# Mutations in a minibinder against bleomycin resistance protein

The target is a bacterial bleomycin resistance protein.

Target sequence: MKLIEVIPCLRIFDEQKAREFYIEFLEFTVDWEHKFEDDFPIYMQIAKGDCHLHLTEHHGDGCPGSSLIIDMKGLEAYQQTLLSKEYKYARPGFEKTEWGTLEMAISDPFGNRLTFSERLQ

Starting binder sequence: SMIEEIQKKMRKIKKRLKELYRQMDDENPDAELFKEQIFLFEKFIRLIEELSAERGHKSEKGEKKKAFIRFLVAKREGIVAALEQ

Here is the predicted structure of the unmutated complex.
Amino acid sequence: MKLIEVIPCLRIFDEQKAREFYIEFLEFTVDWEHKFEDDFPIYMQIAKGDCHLHLTEHHGDGCPGSSLIIDMKGLEAYQQTLLSKEYKYARPGFEKTEWGTLEMAISDPFGNRLTFSERLQ
Amino acid sequence: SMIEEIQKKMRKIKKRLKELYRQMDDENPDAELFKEQIFLFEKFIRLIEELSAERGHKSEKGEKKKAFIRFLVAKREGIVAALEQ
């Protein structure tokens, strides 16, 4: 038996705010989505590089306030890109840790916290 | 027509799904509501298959069906396995 991948499922409460944050601001793309019609809950798989997330307005899929650490490369350039976008609710900085990583923590509009982390080798 | 009858059943399922969503509460989960929701999802995909059969076309235009199947897989793989029988 071999575990291959984890796809976190994040609880969201507003489709438009989620798209503004994850798609427009963080520049994730939508792999696929499902909604019966406009007044139904949305369920989405989004991606950036090899990183996949699910976003759900459905009950029971996850609890609000999840915290993720996302390993990445190119964090400084990404942070500069995000800073230049003038997203109204966040202006993320990054910091160098004592154990040799760069880290950038940002919260979505629903209380989910994403910590992007890059090892300095 | 058969198509109209299938579509009427699909609309009834959507109406009940909306009622279920309004009854659900993150702080007071109710297993019976989730069981009914999953049952209705399974029934809905069966109706999509019946609709496709009545129209006599391949699912190349079935992006809604593909999206719904991906959603069902994310929710419960058991439902998707039953649909593949």

All structures and outcomes here were computed from a model, and although plausible, none has been checked by experiment.

Design 1. F44Y added a hydroxyl to a ring in the binder's second helix that lay against target F36. Predicted affinity was much higher than for the starting binder, making this the running best. Y44 kept the F36 contact, while binder K65 gained a salt bridge to target E37 and a hydrogen bond to the F36 backbone. The hydroxyl had no target partner itself, so it may have helped indirectly, by settling the binder against this loop.

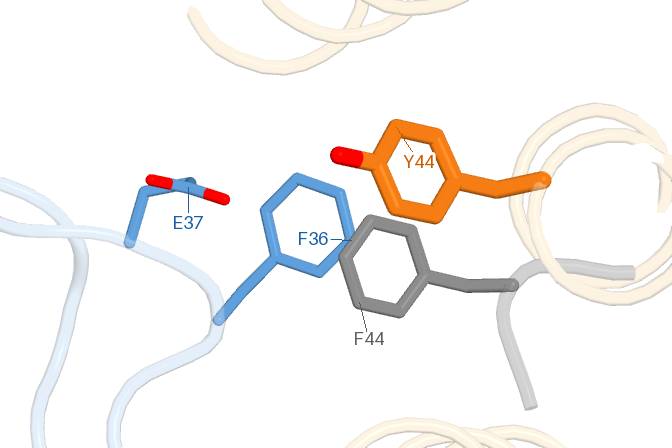
F44Y is shown beside target F36 and E37, with the old side chain in gray, the new one in orange and target residues in blue. Dashes in these pictures mark polar contacts in a single prediction; the text counts only contacts that most of the models share.

Design 2. Y44L replaced that tyrosine, still resting on target F36, with an aliphatic side chain. The mutation was expected to reduce affinity sharply, and Y44 stayed. Leucine also touched F36, but binder L17 no longer did, and binder Y21 lost its contacts with target F40 and H58. A smaller, branched residue probably supported the surrounding packing less well.

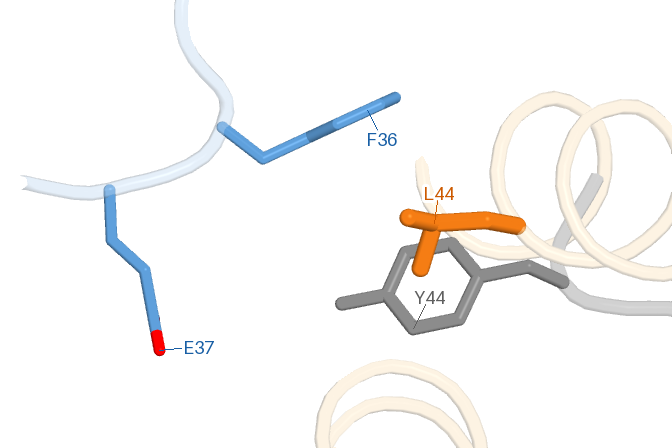
Y44L is shown with target F36 and E37.

Design 3. M24T shortened a binder loop residue that leaned on target H59. It was computed to be unfavorable and was dropped. Threonine still reached H59, but binder R76 traded its salt bridge with target D61 for a hydrogen bond to H58. Methionine's long, flexible chain may fit the histidine better.

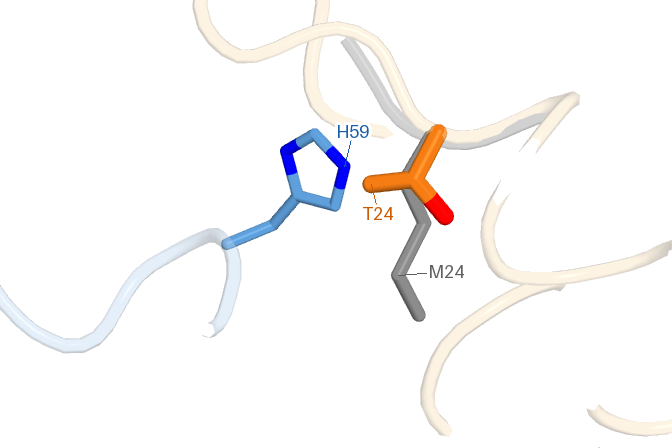
M24T is shown with target H59.

Design 4. K14R changed a lysine in the binder's first helix that touched target F36 and formed a salt bridge with E37. Predicted affinity fell far below that of the running best. Arginine kept those contacts, but the binder shifted, and its L17 and Y21 came off target F40. The bulkier guanidinium group may have been hard to accommodate, despite carrying the same charge.

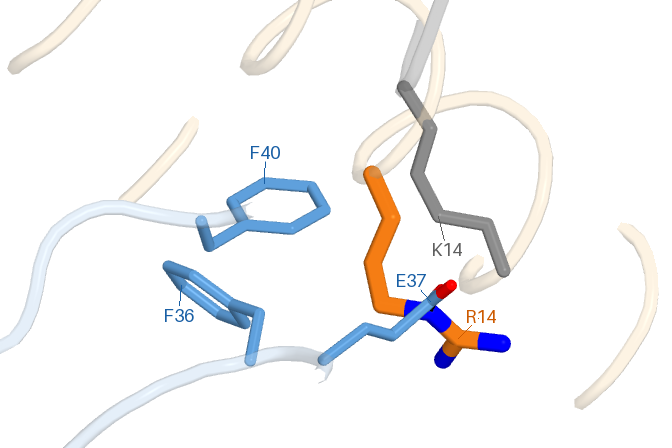
K14R is shown with target F36, E37 and F40.

Design 5. M24L put leucine in place of the methionine next to target H59. This was predicted to destabilize the complex severely, so M24 was retained. The H59 contact survived, but the binder moved and its Y21 left target F40 and H58. Together with design 3, this suggests that the position suits an unbranched chain.

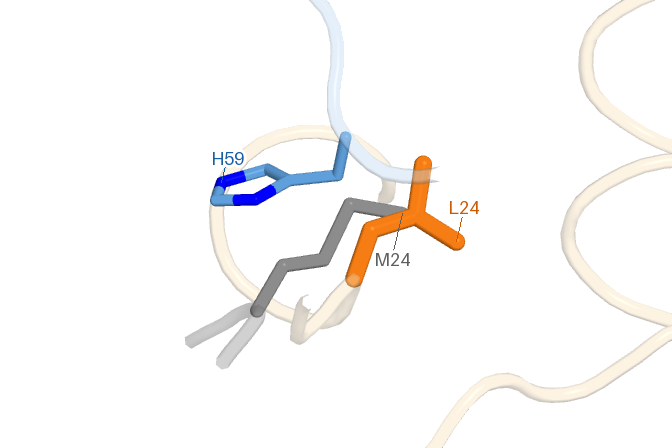
M24L is shown with target H59.

Design 6. F71Y added a hydroxyl to a ring in the binder's third helix that packed against target Y43. Predicted affinity was lower, and the running best stood. Y71 kept the packing and added a hydrogen bond to Y43, which perhaps did not repay the cost of taking the hydroxyl out of water.

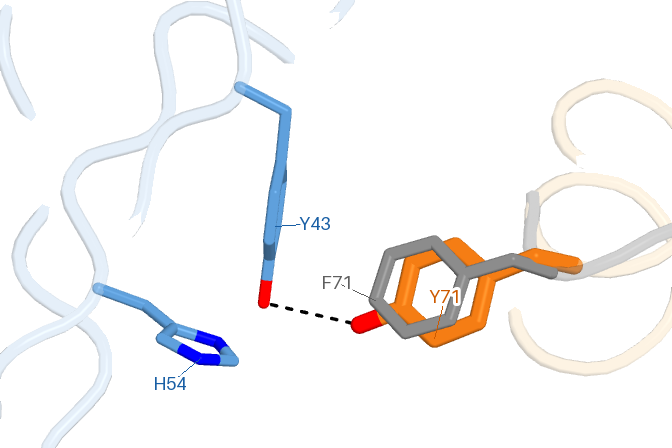
F71Y is shown with target Y43 and H54.

Design 7. F71L removed the same ring from beside target Y43. It was expected to reduce affinity and was not kept. Leucine made no lasting contact with the target, and binder K75 moved its packing from target D61 to Y43. Phenylalanine seems to offer the reach that leucine lacks without the polarity of tyrosine.

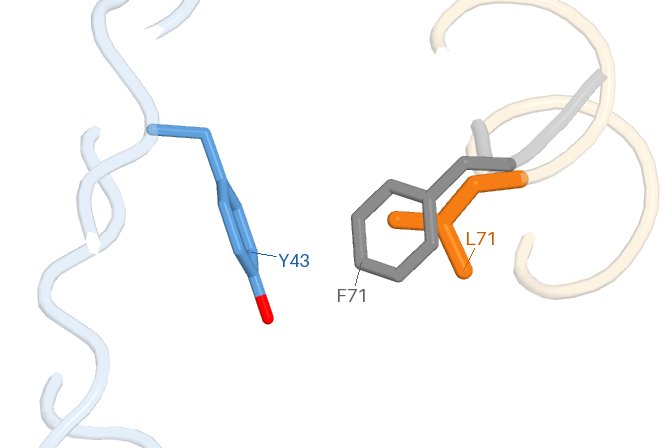
F71L is shown with target Y43.

Design 8. D26L replaced a binder loop aspartate that formed a salt bridge with target R11 and a hydrogen bond with H59. The change was computed to be highly unfavorable, and D26 stayed. Leucine lay against target F13 and H59, but this nonpolar contact apparently could not replace a carboxylate that satisfied both the arginine and the histidine.

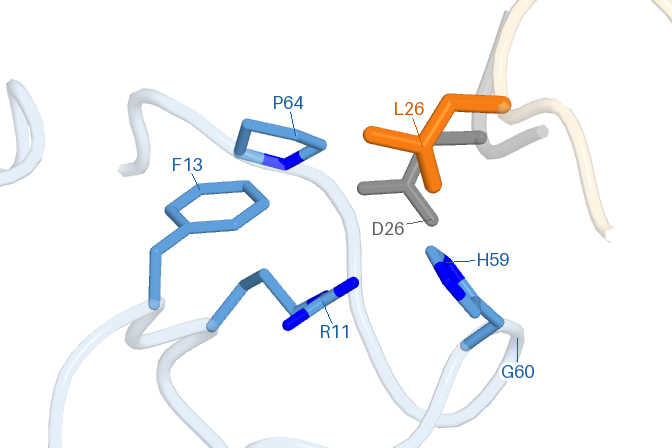
D26L is shown with target R11, F13, H59, G60 and P64.

Design 9. L72Y enlarged a residue in the binder's third helix that touched target H58. Predicted affinity was essentially unchanged, and leucine was kept. Tyrosine both packed against H58 and hydrogen-bonded to it, while binder F68 lost touch with target K35. The gains and losses may have cancelled.

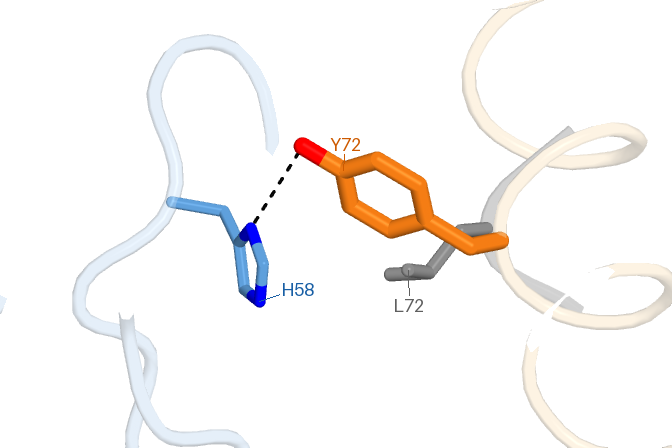
L72Y is shown with target H58.

Design 10. F68Y modified a third-helix ring of the binder that sat among target H34, K35 and Y43. It was predicted to stabilize the complex, and F44Y + F68Y became the running best. Y68 held those contacts, reached target F36 and hydrogen-bonded to H58, while binder K65 also came to rest on F36. The hydroxyl probably helped because it found a partner without disturbing the ring's packing.

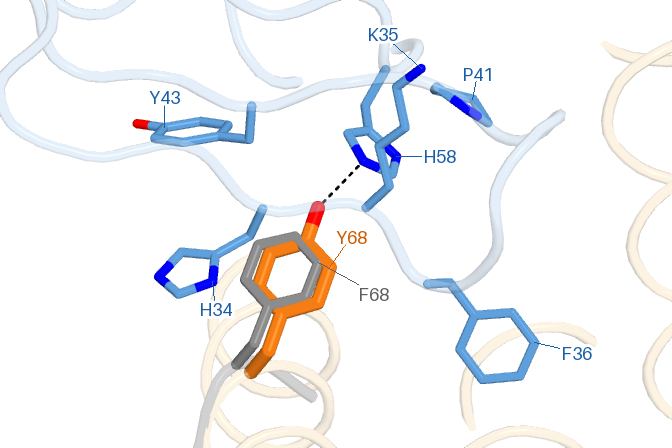
F68Y is shown with target H34, K35, F36, P41, Y43 and H58.

Design 11. F34W enlarged a ring in the binder's second helix that lay on target H59. Predicted affinity was lower than for the new running best, so F34 remained. Tryptophan found no additional partner, and binder R76 again exchanged its salt bridge with target D61 for a hydrogen bond to H58. The extra bulk may have disturbed the fit along this target loop.

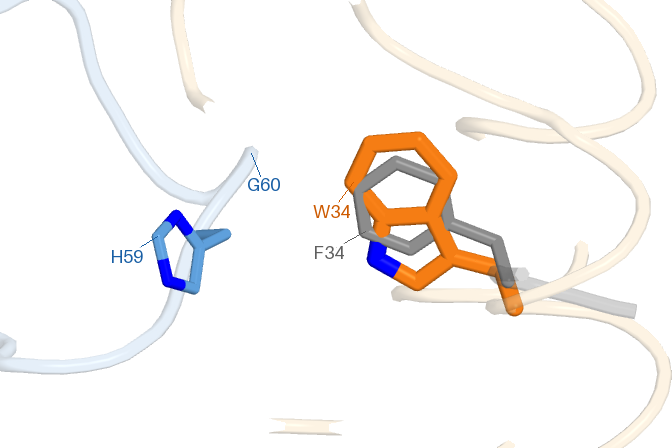
F34W is shown with target H59 and G60.

Design 12. D25S removed the charge from a binder loop residue that only grazed target H59. It was computed to be about neutral and was not carried forward. Serine's contact was just as marginal, suggesting that this side chain matters much less than the neighboring D26.

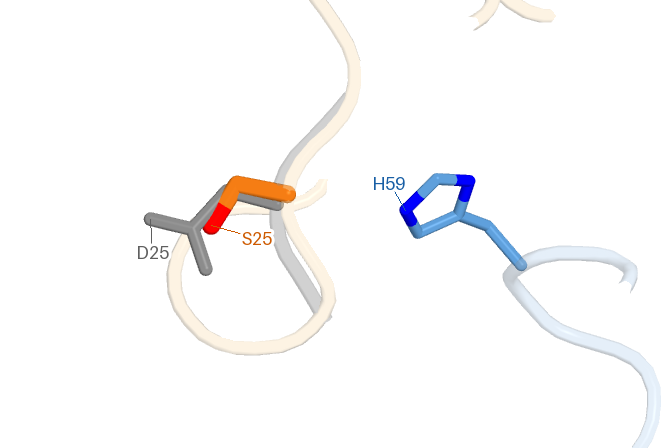
D25S is shown with target H59.

Design 13. K75R exchanged a lysine in the binder's third helix that by now hydrogen-bonded to target Y43. No appreciable change in affinity was expected, and lysine stayed. Arginine made the same bond, so either long, basic donor seems to serve here.

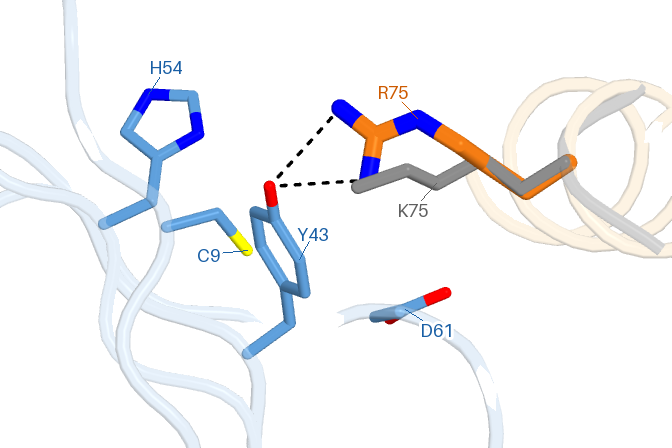
K75R is shown with target C9, Y43, H54 and D61.

Design 14. F71Y was tried again, now alongside binder Y68, with F71 still packed against target Y43. This time predicted affinity was much lower, and F71 was retained. Y71 again hydrogen-bonded to Y43, but binder K75 lost its own bond to that residue, and K65 stopped packing on target F36. Competition for Y43 may have added to the cost of burying the hydroxyl.

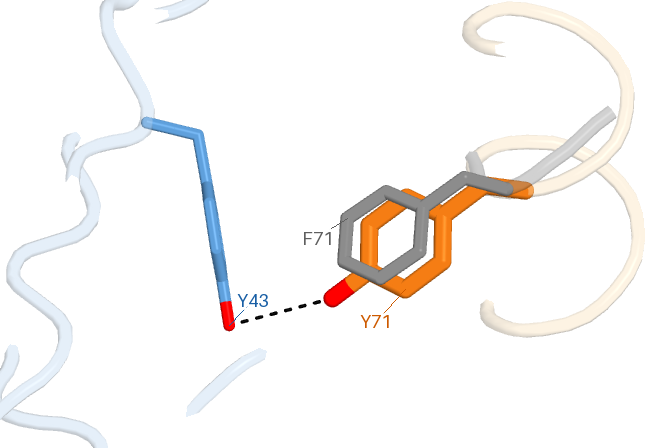
F71Y is shown with target Y43.

Design 15. R76Y replaced an arginine in the binder's third helix that formed a salt bridge with target D61. The mutation was predicted to destabilize the complex and was discarded. Tyrosine hydrogen-bonded to target H58, while binder K75 left Y43 to pair with D61. Covering the aspartate in this way cost the bond to Y43, which may explain the decline.

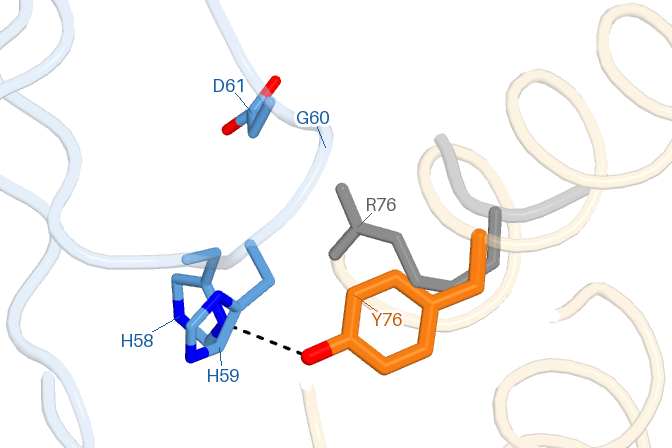
R76Y is shown with target H58, H59, G60 and D61.

Design 16. I69E put a charge in the binder's third helix where isoleucine had rested on target F36. A large reduction in affinity was expected, so I69 stayed. Glutamate had no steady target contact, the binder shifted, and its K65 lost both packing and backbone bonding to F36. A carboxylate is probably a poor fit beside this aromatic ring and the acidic E37.

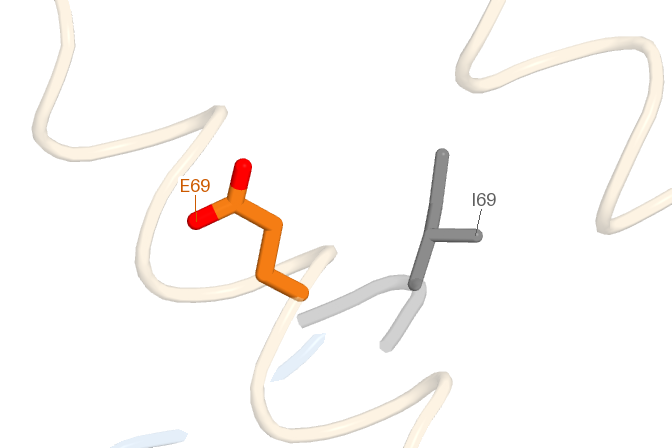
I69E is shown with the old binder laid onto the new pose, and no target residue is close enough to be drawn.

Design 17. K65G removed a third-helix lysine of the binder that packed against target F36, hydrogen-bonded to its backbone and formed a salt bridge with E37. It was computed to be unfavorable and was not adopted. Glycine kept none of these contacts and may also have loosened the helix.

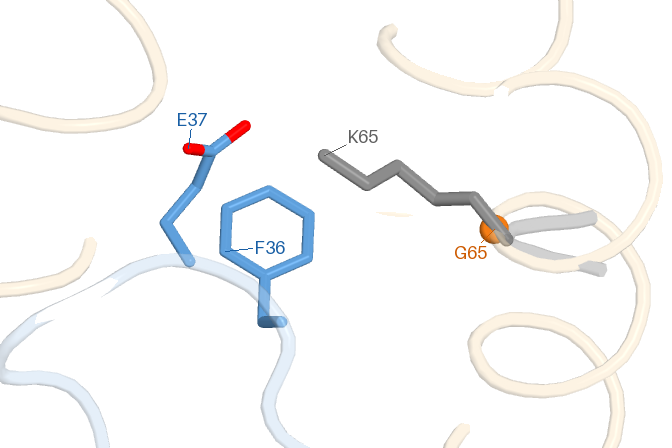
K65G is shown with target F36 and E37.

The best binder overall was design 10, carrying F44Y + F68Y, whose predicted affinity was far higher than that of the starting sequence and whose interface was modelled with confidence.

Final binder sequence: SMIEEIQKKMRKIKKRLKELYRQMDDENPDAELFKEQIFLFEKYIRLIEELSAERGHKSEKGEKKKAYIRFLVAKREGIVAALEQ

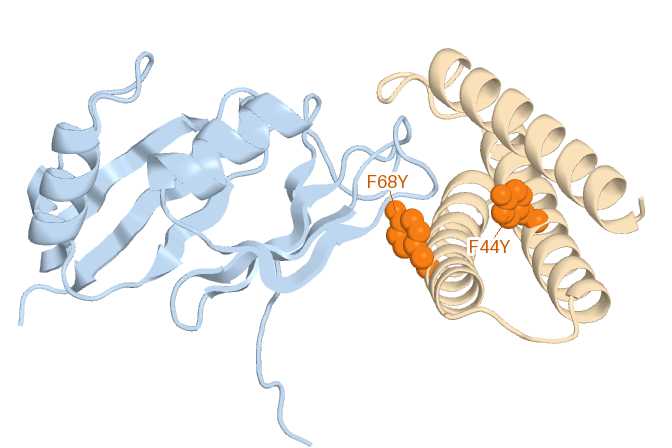
The whole final complex is shown with the target in pale blue, the binder in pale orange and the side chains that differ from the start as orange spheres.

On this target, the predictions favor enclosing F36 with hydrophobic and aromatic side chains, here binder L17, F41, Y44, Y68 and I69. Tyrosine was preferred at binder position 44, and also at 68, where its hydroxyl reached target H58. Target Y43 was best served by phenylalanine at binder position 71 and a lysine or arginine at 75. Around target H59, binder Y21, M24 and F34 supplied the packing, with methionine preferred at 24 and phenylalanine at 34.

The models also favor matching the target's charges: binder K14 and K65 for E37, K18 for D39, R76 for D61, and D26 for R11. They argue against giving up the tested salt bridges, placing an acid at binder position 69, or using arginine at 14, leucine at 44, branched residues at 24 or tryptophan at 34. An added hydrogen bond did not guarantee higher predicted affinity, since tyrosine made one at each of binder positions 71, 72 and 76 without improving the design.